A minibinder against a Planctomycetota D-aminoacyl-tRNA deacylase

A valine on an exposed β-strand lay at the heart of the site on this target, the D-aminoacyl-tRNA deacylase of a Planctomycetota bacterium. The binder was a 63-residue miniprotein. All structures and binding effects here came from computation rather than experiment.

Target sequence: MRALLQRVAWARVRGGQSEVVSIGPGLLVFLACLEGDGESEVDVLAKKVAEYRVFPDAEGRTNLSVQESEGEVLVISQFTLAADTRKGRRPSFSPALEPERAKELVNRFSSELAGKVSLVAQGFFGEEMEVELLNRGPATYFLEYPCASS

Starting binder: RYTLLYDGGSEEAHRIWERVRRAHRIPRRRLRRGEPPTPEQRAELERLVAELRRISPVTLHYQ

The two are predicted to dock like this:
């Protein structure tokens, strides 16, 4: 399971039917489920995202998690993070988990986060989406579980 | 304390969602002191969540 985190001043997502969701200061999370991912991978990665210290404390050091800073989280399913990009000029999505199971795991991920952080919003699974954000830093982090050698 | 889970909605629901987010936020000075939201702030949050819930699903958790 892969998560790309962006530290944001705000983020907003629009779906295909004028659906909208937004957050203020916090994390925008692009989430991808891979073949072999299950509930264990979800629970471990959700905890890791909630606790990852990327927010400045009173002294300006990155010593606070989104949980500790009372930040907001927007979760967007982004299966393209599962792409195998090692060959050619075309991504392969064979490592990606099938959509029905991936939807279940993304919903579980957001629910686990909602038990740990003050506010969680979700994007629109399986839809084309327009994503707006102000990355504050900039600060972008790639988290995964299980961990890979890279 | 209360936590929120929301899956988005219409432009109308979004306007209420923005008010919910503002009502949910702990003022910075209270956050620095580790103080909980005031009873007035909690009541406003619960009212706005009830208003949003009439037209879009939203989950309010107590921890």
């Amino acid at each position: 399971m892969r998560a790309l985190l962006q530290r944001v001043a705000w983020a907003r997502v629009r779906g295909g039917q004028s659906e909208v969701v937004s957050i203020g200061p916090g994390l925008l999370v692009f989430l991808a489920c891979l073949e072999g991912d299950g509930e264990s991978e979800v629970d471990v990665l959700a905890k890791k995202v909630a606790e990852y210290r990327v927010f400045p404390d009173a002294e300006g050091r990155t010593n606070l998690s989104v949980q500790e800073s009372e930040g907001e989280v927007l979760v967007i399913s982004q299966f393209t993070l599962a792409a195998d990009t090692r060959k050619g000029r075309r991504p392969s999505f064979s490592p990606a988990l099938e959509p029905e199971r991936a939807k279940e795991l993304v919903n579980r991920f957001s629910s686990e986060l909602a038990g740990k952080v003050s506010l969680v919003a979700q994007g629109f699974f399986g839809e084309e989406m327009e994503v707006e954000l102000l990355n504050r830093g900039p600060a972008t982090y790639f988290l995964e579980y299980p961990c890979a050698s890279s | 304390r209360y936590t929120l889970l929301y899956d988005g909605g219409s432009e109308e629901a979004h306007r209420i969602w923005e008010r919910v987010r503002r009502a949910h936020r702990i003022p910075r000075r209270r956050l620095r002191r580790g103080e909980p939201p005031t009873p007035e702030q909690r009541a406003e949050l619960e009212r706005l969540v009830a208003e949003l819930r009439r037209i879009s699903p939203v989950t309010l958790h107590y921890q």

That valine was target V120. The binder's first strand ran alongside it, pairing with the backbone of target S118, V120 and Q122. The binder's first helix lay over target V20, S22, I23 and L119 and reached target E70 and E72. Each candidate carried mutations in the binder and was compared with the parent, the best design up to that point.

Candidate 1. Computed R1→P, L4→E, Y6→Q and L31→V vs. the parent; strongly negative for binding. No reliable pose emerged. Binder R1 had formed a salt bridge with target E70, which L31 also touched, while L4 and Y6 had covered target L119 and V21. Polar replacements probably suited those hydrophobic neighbours poorly, though the mutations were not separated.

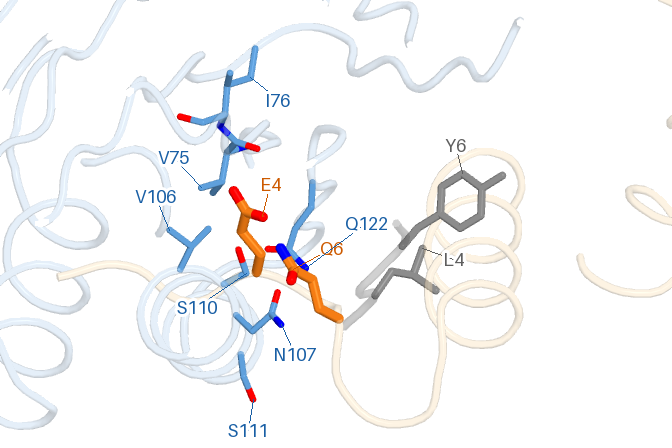
Y6→Q and L4→E overlaid on the parent's pose, with target V75, I76, S110 and Q122 (old side chains gray, new ones orange, target residues blue). In every panel, a dashed line is a polar contact in that particular model; the text counts only contacts that most of the models share.

Candidate 2. The short version for Y6→W, I26→F, L31→I and Q63→V: likely no change in predicted binding. Binder W6 kept the tyrosine's packing on target V21 and its backbone pairing, suggesting that another aromatic fitted there. Binder I31 only grazed target E70, and F26 and V63 made no lasting contact. Hydrogen bonds to target G115 and A114 disappeared, while binder H14 gained one to target S22. The parent stayed.

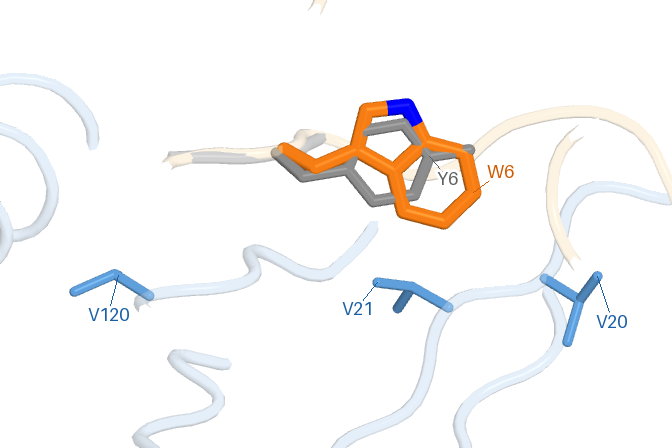
Y6→W beside target V20, V21 and V120.

Candidate 3. E11→A and I26→F, when placed in the parent, shifted predicted binding sharply for the worse. The complex could not be modelled with confidence. Alanine removed binder E11's salt bridge with target R14, whereas I26 had only brushed target E70. Since candidate 2 had tolerated I26→F, suspicion fell on the glutamate's loss, without proof.

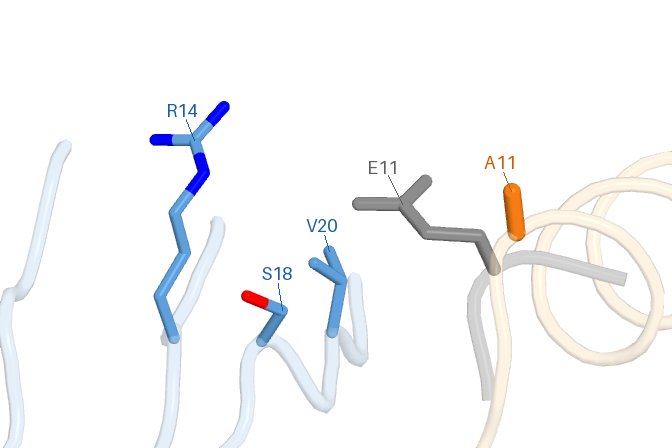
E11→A near target R14, S18 and V20.

Candidate 4. Introduced into the parent, D7→N produced no net change in predicted binding. Binder D7 had hydrogen-bonded to target Q122; the neutral asparagine only skimmed target Q122 and F124. Neither that bond nor the negative charge seemed essential, and the parent was retained.

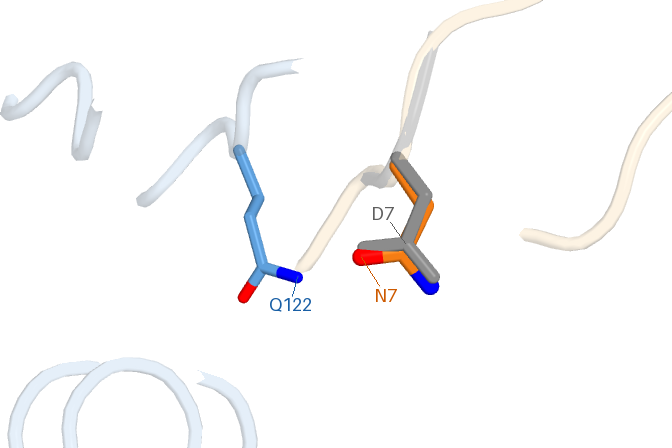
D7→N next to target Q122.

Candidate 5. Computed L4→W, S10→D, H14→W and R21→F vs. the parent; heavily negative for binding. There was no dependable pose. Binder R21 had laid its aliphatic stem on target I23 and L119 and paired its charge with target E72, which phenylalanine could not do. The tryptophans may also have crowded target L119, V20 and S22. Binder S10 had scarcely met target S18.

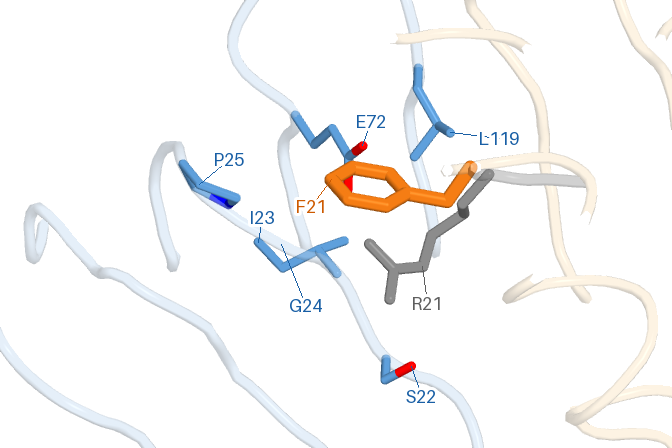
R21→F overlaid on the parent's pose, with target I23, E72 and L119.

Candidate 6. The short version for D7→Q and H14→L: likely much worse binding, as modelled. The binder found no convincing placement. Its D7 had bonded to target Q122, and its H14 had rested on target V20 and S22. A flat, polar ring may suit that mixed surface better than leucine, but neither mutation was tested alone.

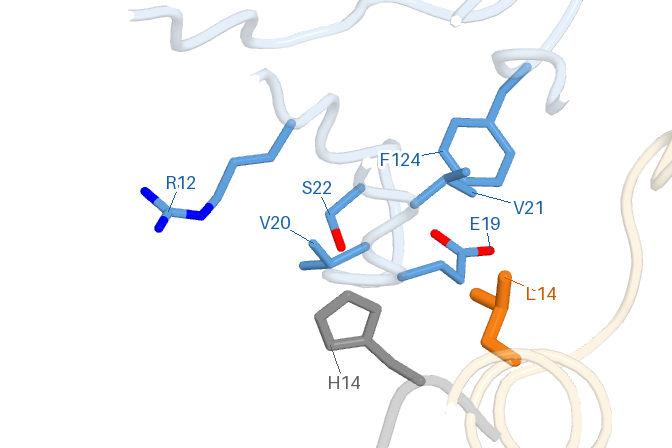
H14→L facing target V20, V21 and S22.

Candidate 7. L4→Q, L5→A, G8→I and R21→A, when placed in the parent, moved predicted binding far in the unfavorable direction. No pose was trustworthy. The mutations stripped hydrophobic cover from target L119, A114, V120 and I23 and removed the salt bridge to target E72. They also put a branched side chain in the binder loop that skirted target V20 and F124. Any of these could have contributed.

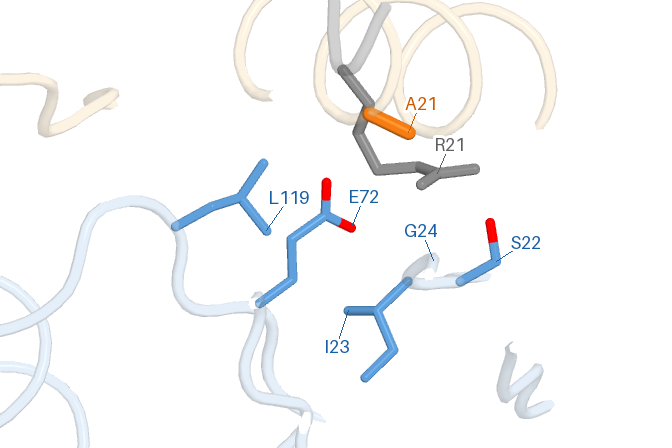
R21→A overlaid on the parent's pose, with target I23, E72 and L119.

Candidate 8. Introduced into the parent, G9→E produced a large loss in predicted binding. This mutation alone left the pose uncertain. Binder G9 had hydrogen-bonded to target V20, backbone to backbone. Glycine permits close approaches and loop conformations that other residues resist, and the bond plausibly depended on that freedom.

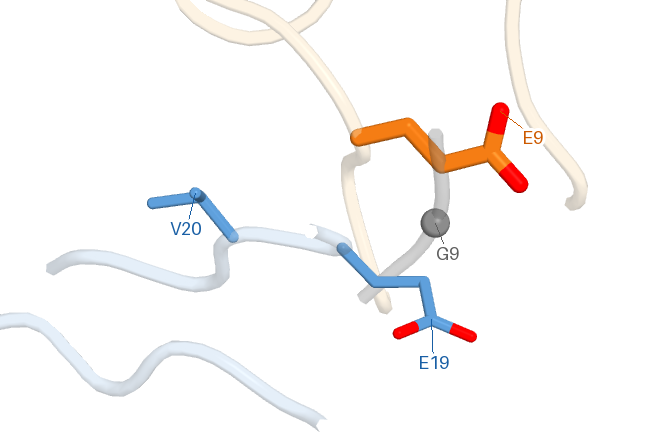
G9→E beside target E19 and V20.

Candidate 9. Computed R21→N and L31→F vs. the parent; markedly negative for binding. The model gave no firm pose. Asparagine lacked the length and charge with which binder R21 had spanned target I23, L119 and E72. That offered one explanation, although the bulkier ring replacing binder L31 against target E70 could also have mattered.

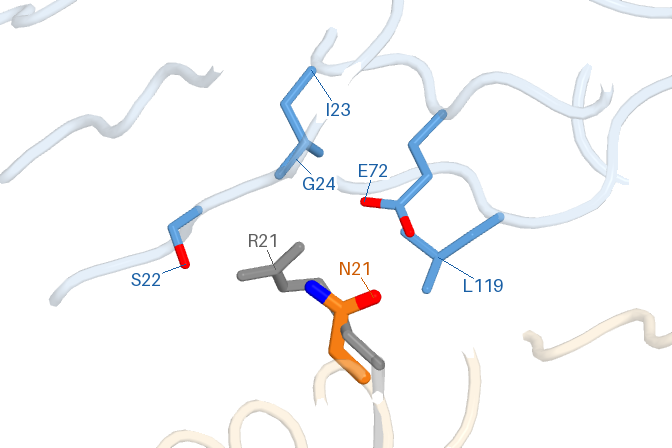
R21→N near target I23, E72 and L119.

Candidate 10. The short version for R30→A and P57→K: likely better binding in the prediction. Neither binder position held a steady contact before or after, and binder T3 lost its hydrogen bond to the target A114 backbone. The contacts did not explain the gain, though alanine may have steadied the helix. This candidate became the parent.

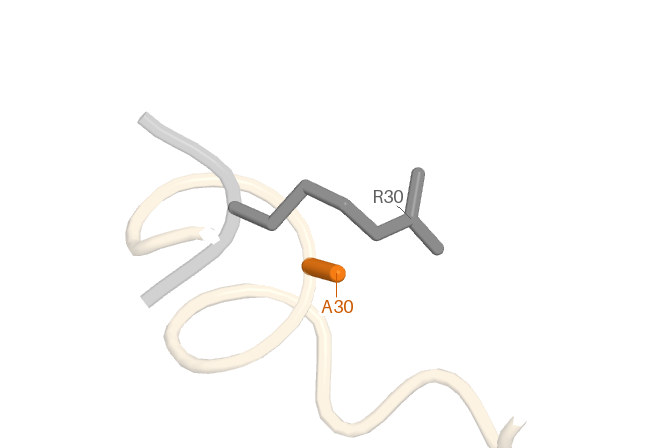
R30→A, with no target residue close enough to draw.

Candidate 11. L5→S, D7→N, W17→F and R21→Y, when placed in the parent, shifted computed binding steeply downward. The binder had no clear position. Its L5 had packed on target S110 and V120, and its W17 had covered target L119 while hydrogen-bonding to the target S22 backbone. Phenylalanine offered no such donor, and tyrosine no charge for target E72. Only D7→N had been tried alone, with little effect.

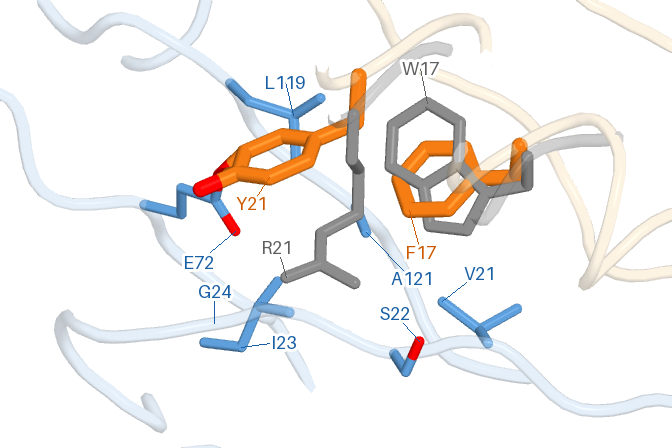
R21→Y and W17→F over target S22, I23, E72 and L119.

Candidate 12. Introduced into the parent, L5→Y produced a large drop in predicted binding. No credible pose remained. Binder L5 had sat between the target's helix and strand, against S110 and V120. The larger ring apparently was not accommodated in this sequence context.

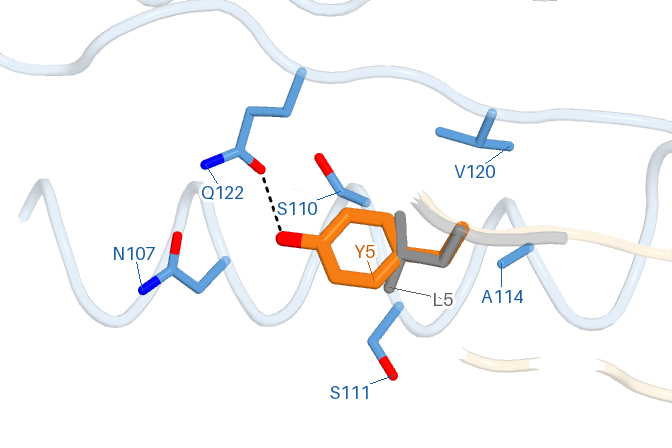
L5→Y among target S110, S111, A114, V120 and Q122.

Candidate 13. Computed P27→V vs. the parent; positive for binding. Neither residue touched the target steadily, but neighbouring binder R28 now packed against target E72 and formed a salt bridge with it. Binder T3 gained packing on target A114, while L31 left target E70. Removing a proline, which interrupts helical hydrogen bonding, probably let the helix settle differently. This became the parent.

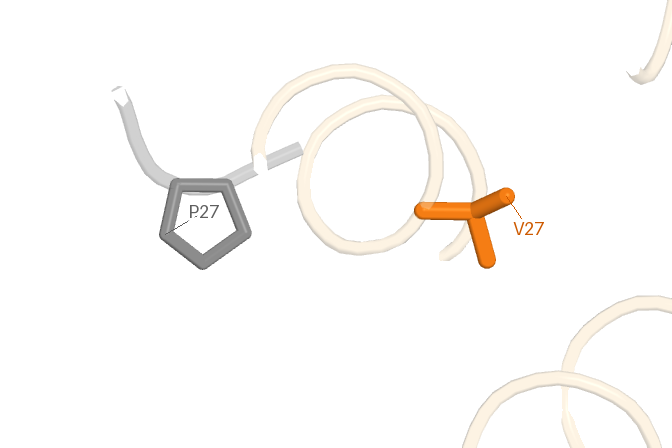
P27→V with the earlier binder overlaid on the new pose and no target residue close enough to draw.

Candidate 14. The short version for L5→Y in the new parent: likely far worse binding by prediction. A pose was obtained, in which the tyrosine packed on target V120 and Q122 but gave up leucine's contacts with target S110 and A114. Binder T3 left target S118 and D7 lost its bond to target Q122, although R28 reached target S118. The ring seemed to sit poorly against the target helix.

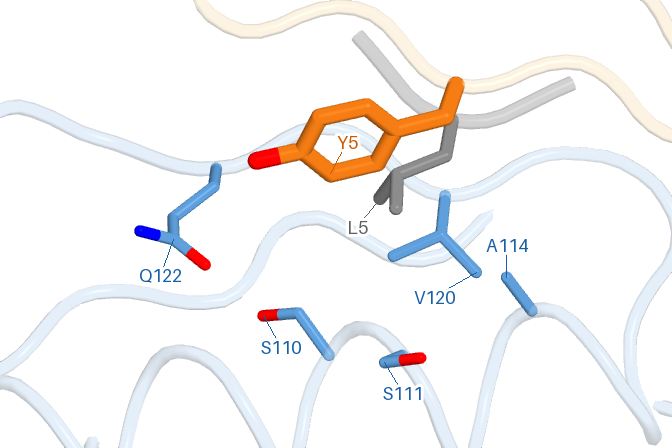
L5→Y with target S110, A114, V120 and Q122.

Candidate 15. G9→R and R28→Q, when placed in the parent, turned predicted binding strongly unfavorable. The pose became unreliable. The candidate lacked both the glycine bonded to target V20 and the charge that binder R28 had offered target E72. Candidate 8 suggested that losing the glycine might suffice, so the cost of R28→Q stayed unknown.

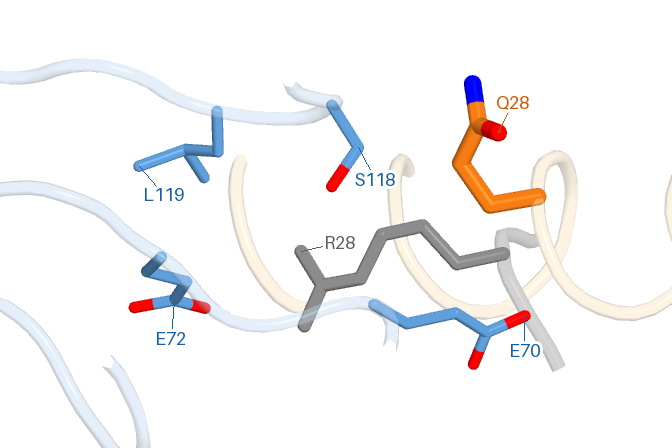
R28→Q near target E70, E72 and S118.

Candidate 16. Introduced into the parent, Y6→K produced a severe loss in modelled binding. No well-defined complex resulted. Binder Y6 had packed on target V21 while its backbone paired with target V120 and Q122. Lysine could in principle make the same backbone bonds, so with tryptophan tolerated earlier, the broad aromatic face was probably what mattered.

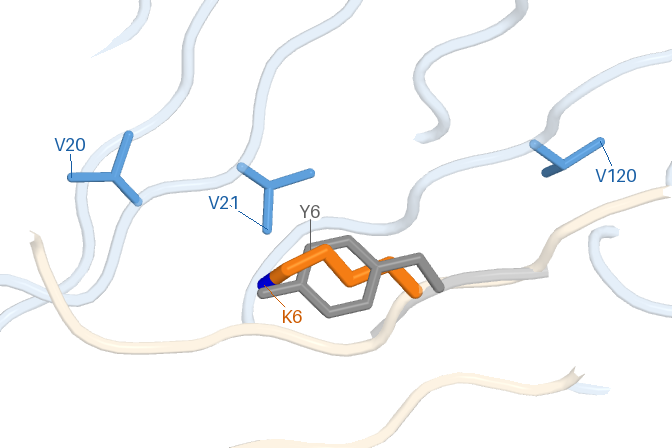
Y6→K beside target V20, V21 and V120.

Candidate 17. Computed G9→E vs. the current parent; deeply negative for binding. As in candidate 8, the pose was uncertain once the binder glycine paired with target V20 was replaced. With glutamate and arginine both faring badly, room or backbone geometry seemed a likelier cause than charge.

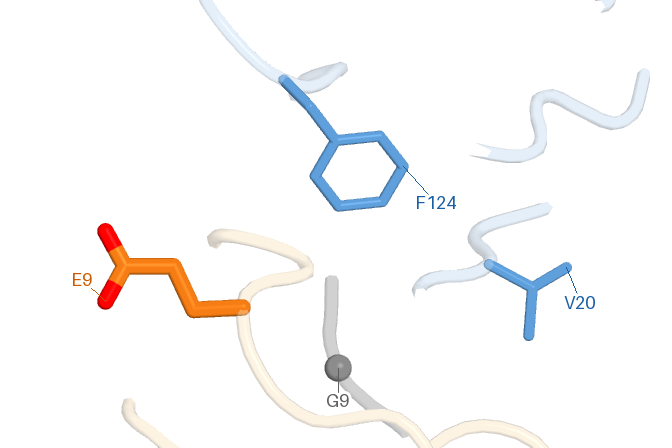
G9→E overlaid on the parent's pose, with target V20 and F124.

Candidate 18. The short version for R1→D, L4→T, R21→K and R28→K: likely much weaker predicted binding. No secure placement was found. Binder R1 had by then only grazed target K116 to S118. Threonine offered target L119 less hydrophobic surface than leucine, and the lysines kept their charge for target E72 but lacked arginine's broad hydrogen-bonding tip. The effects could not be separated.

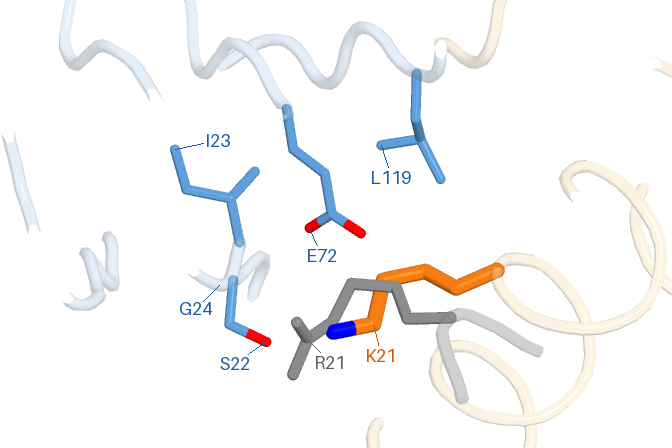
R21→K facing target I23, E72 and L119.

Candidate 19. L5→Y, D7→Q, H61→S and Y62→R, when placed in the parent, shifted predicted binding favorably. Binder Y5 kept leucine's packing on target S110, A114 and V120, added S111 and hydrogen-bonded to target Q122, which Q7 now only brushed. Binder positions 61 and 62 made no steady contact before or after. Binder E11 gained packing on target V20 and R28 on target S118, while T3 left target A114. Tyrosine alone had fared badly twice, so it apparently needed its companions, perhaps because D7→Q freed target Q122. The mutations were carried forward together.

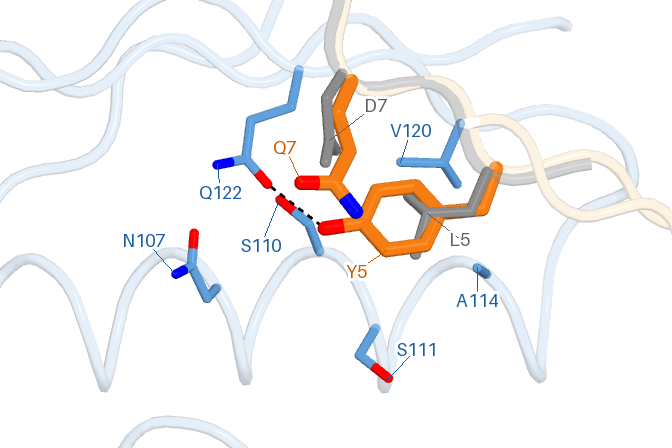
L5→Y and D7→Q among target S110, S111, A114, V120 and Q122.

Candidate 19 was the best design overall, with a confidently modelled interface and far better predicted binding than the start. It carried L5→Y, D7→Q, P27→V, R30→A, P57→K, H61→S and Y62→R.

Final binder: RYTLYYQGGSEEAHRIWERVRRAHRIVRRALRRGEPPTPEQRAELERLVAELRRISKVTLSRQ

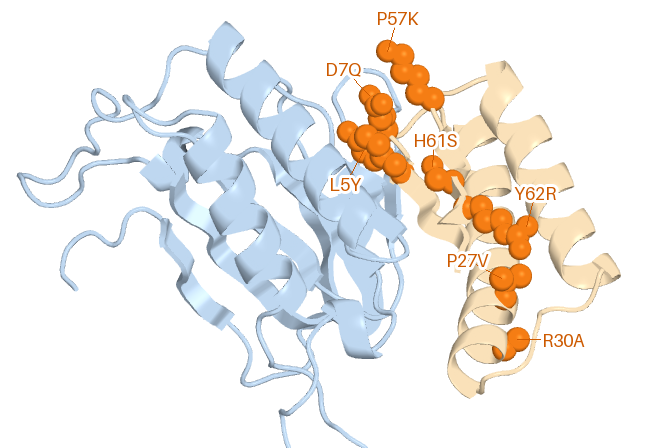
The whole final complex, with the target pale blue, the binder pale orange and side chains that differ from the start as orange spheres.

The predictions favored a binder strand paired with target S118, V120 and Q122, carrying leucine at position 4 over target L119 and an aromatic at position 6 over target V21. Binder position 5 suited leucine, or tyrosine in the company of candidate 19's other mutations. Glycine at position 9 served the backbone bond to target V20.

On the binder helix, the favored designs kept E11 and H14 against target V20, W17 across target S22 and L119, and R21 across target I23, L119 and E72, though none was mutated alone. Valine in place of proline at position 27 brought binder R28 to target E72, which R25 also paired with in the final model. The predictions argued against long side chains at position 9, lysine at position 6, tyrosine at position 5 on its own, and combinations that removed R21 or thinned the strand's hydrophobic cover.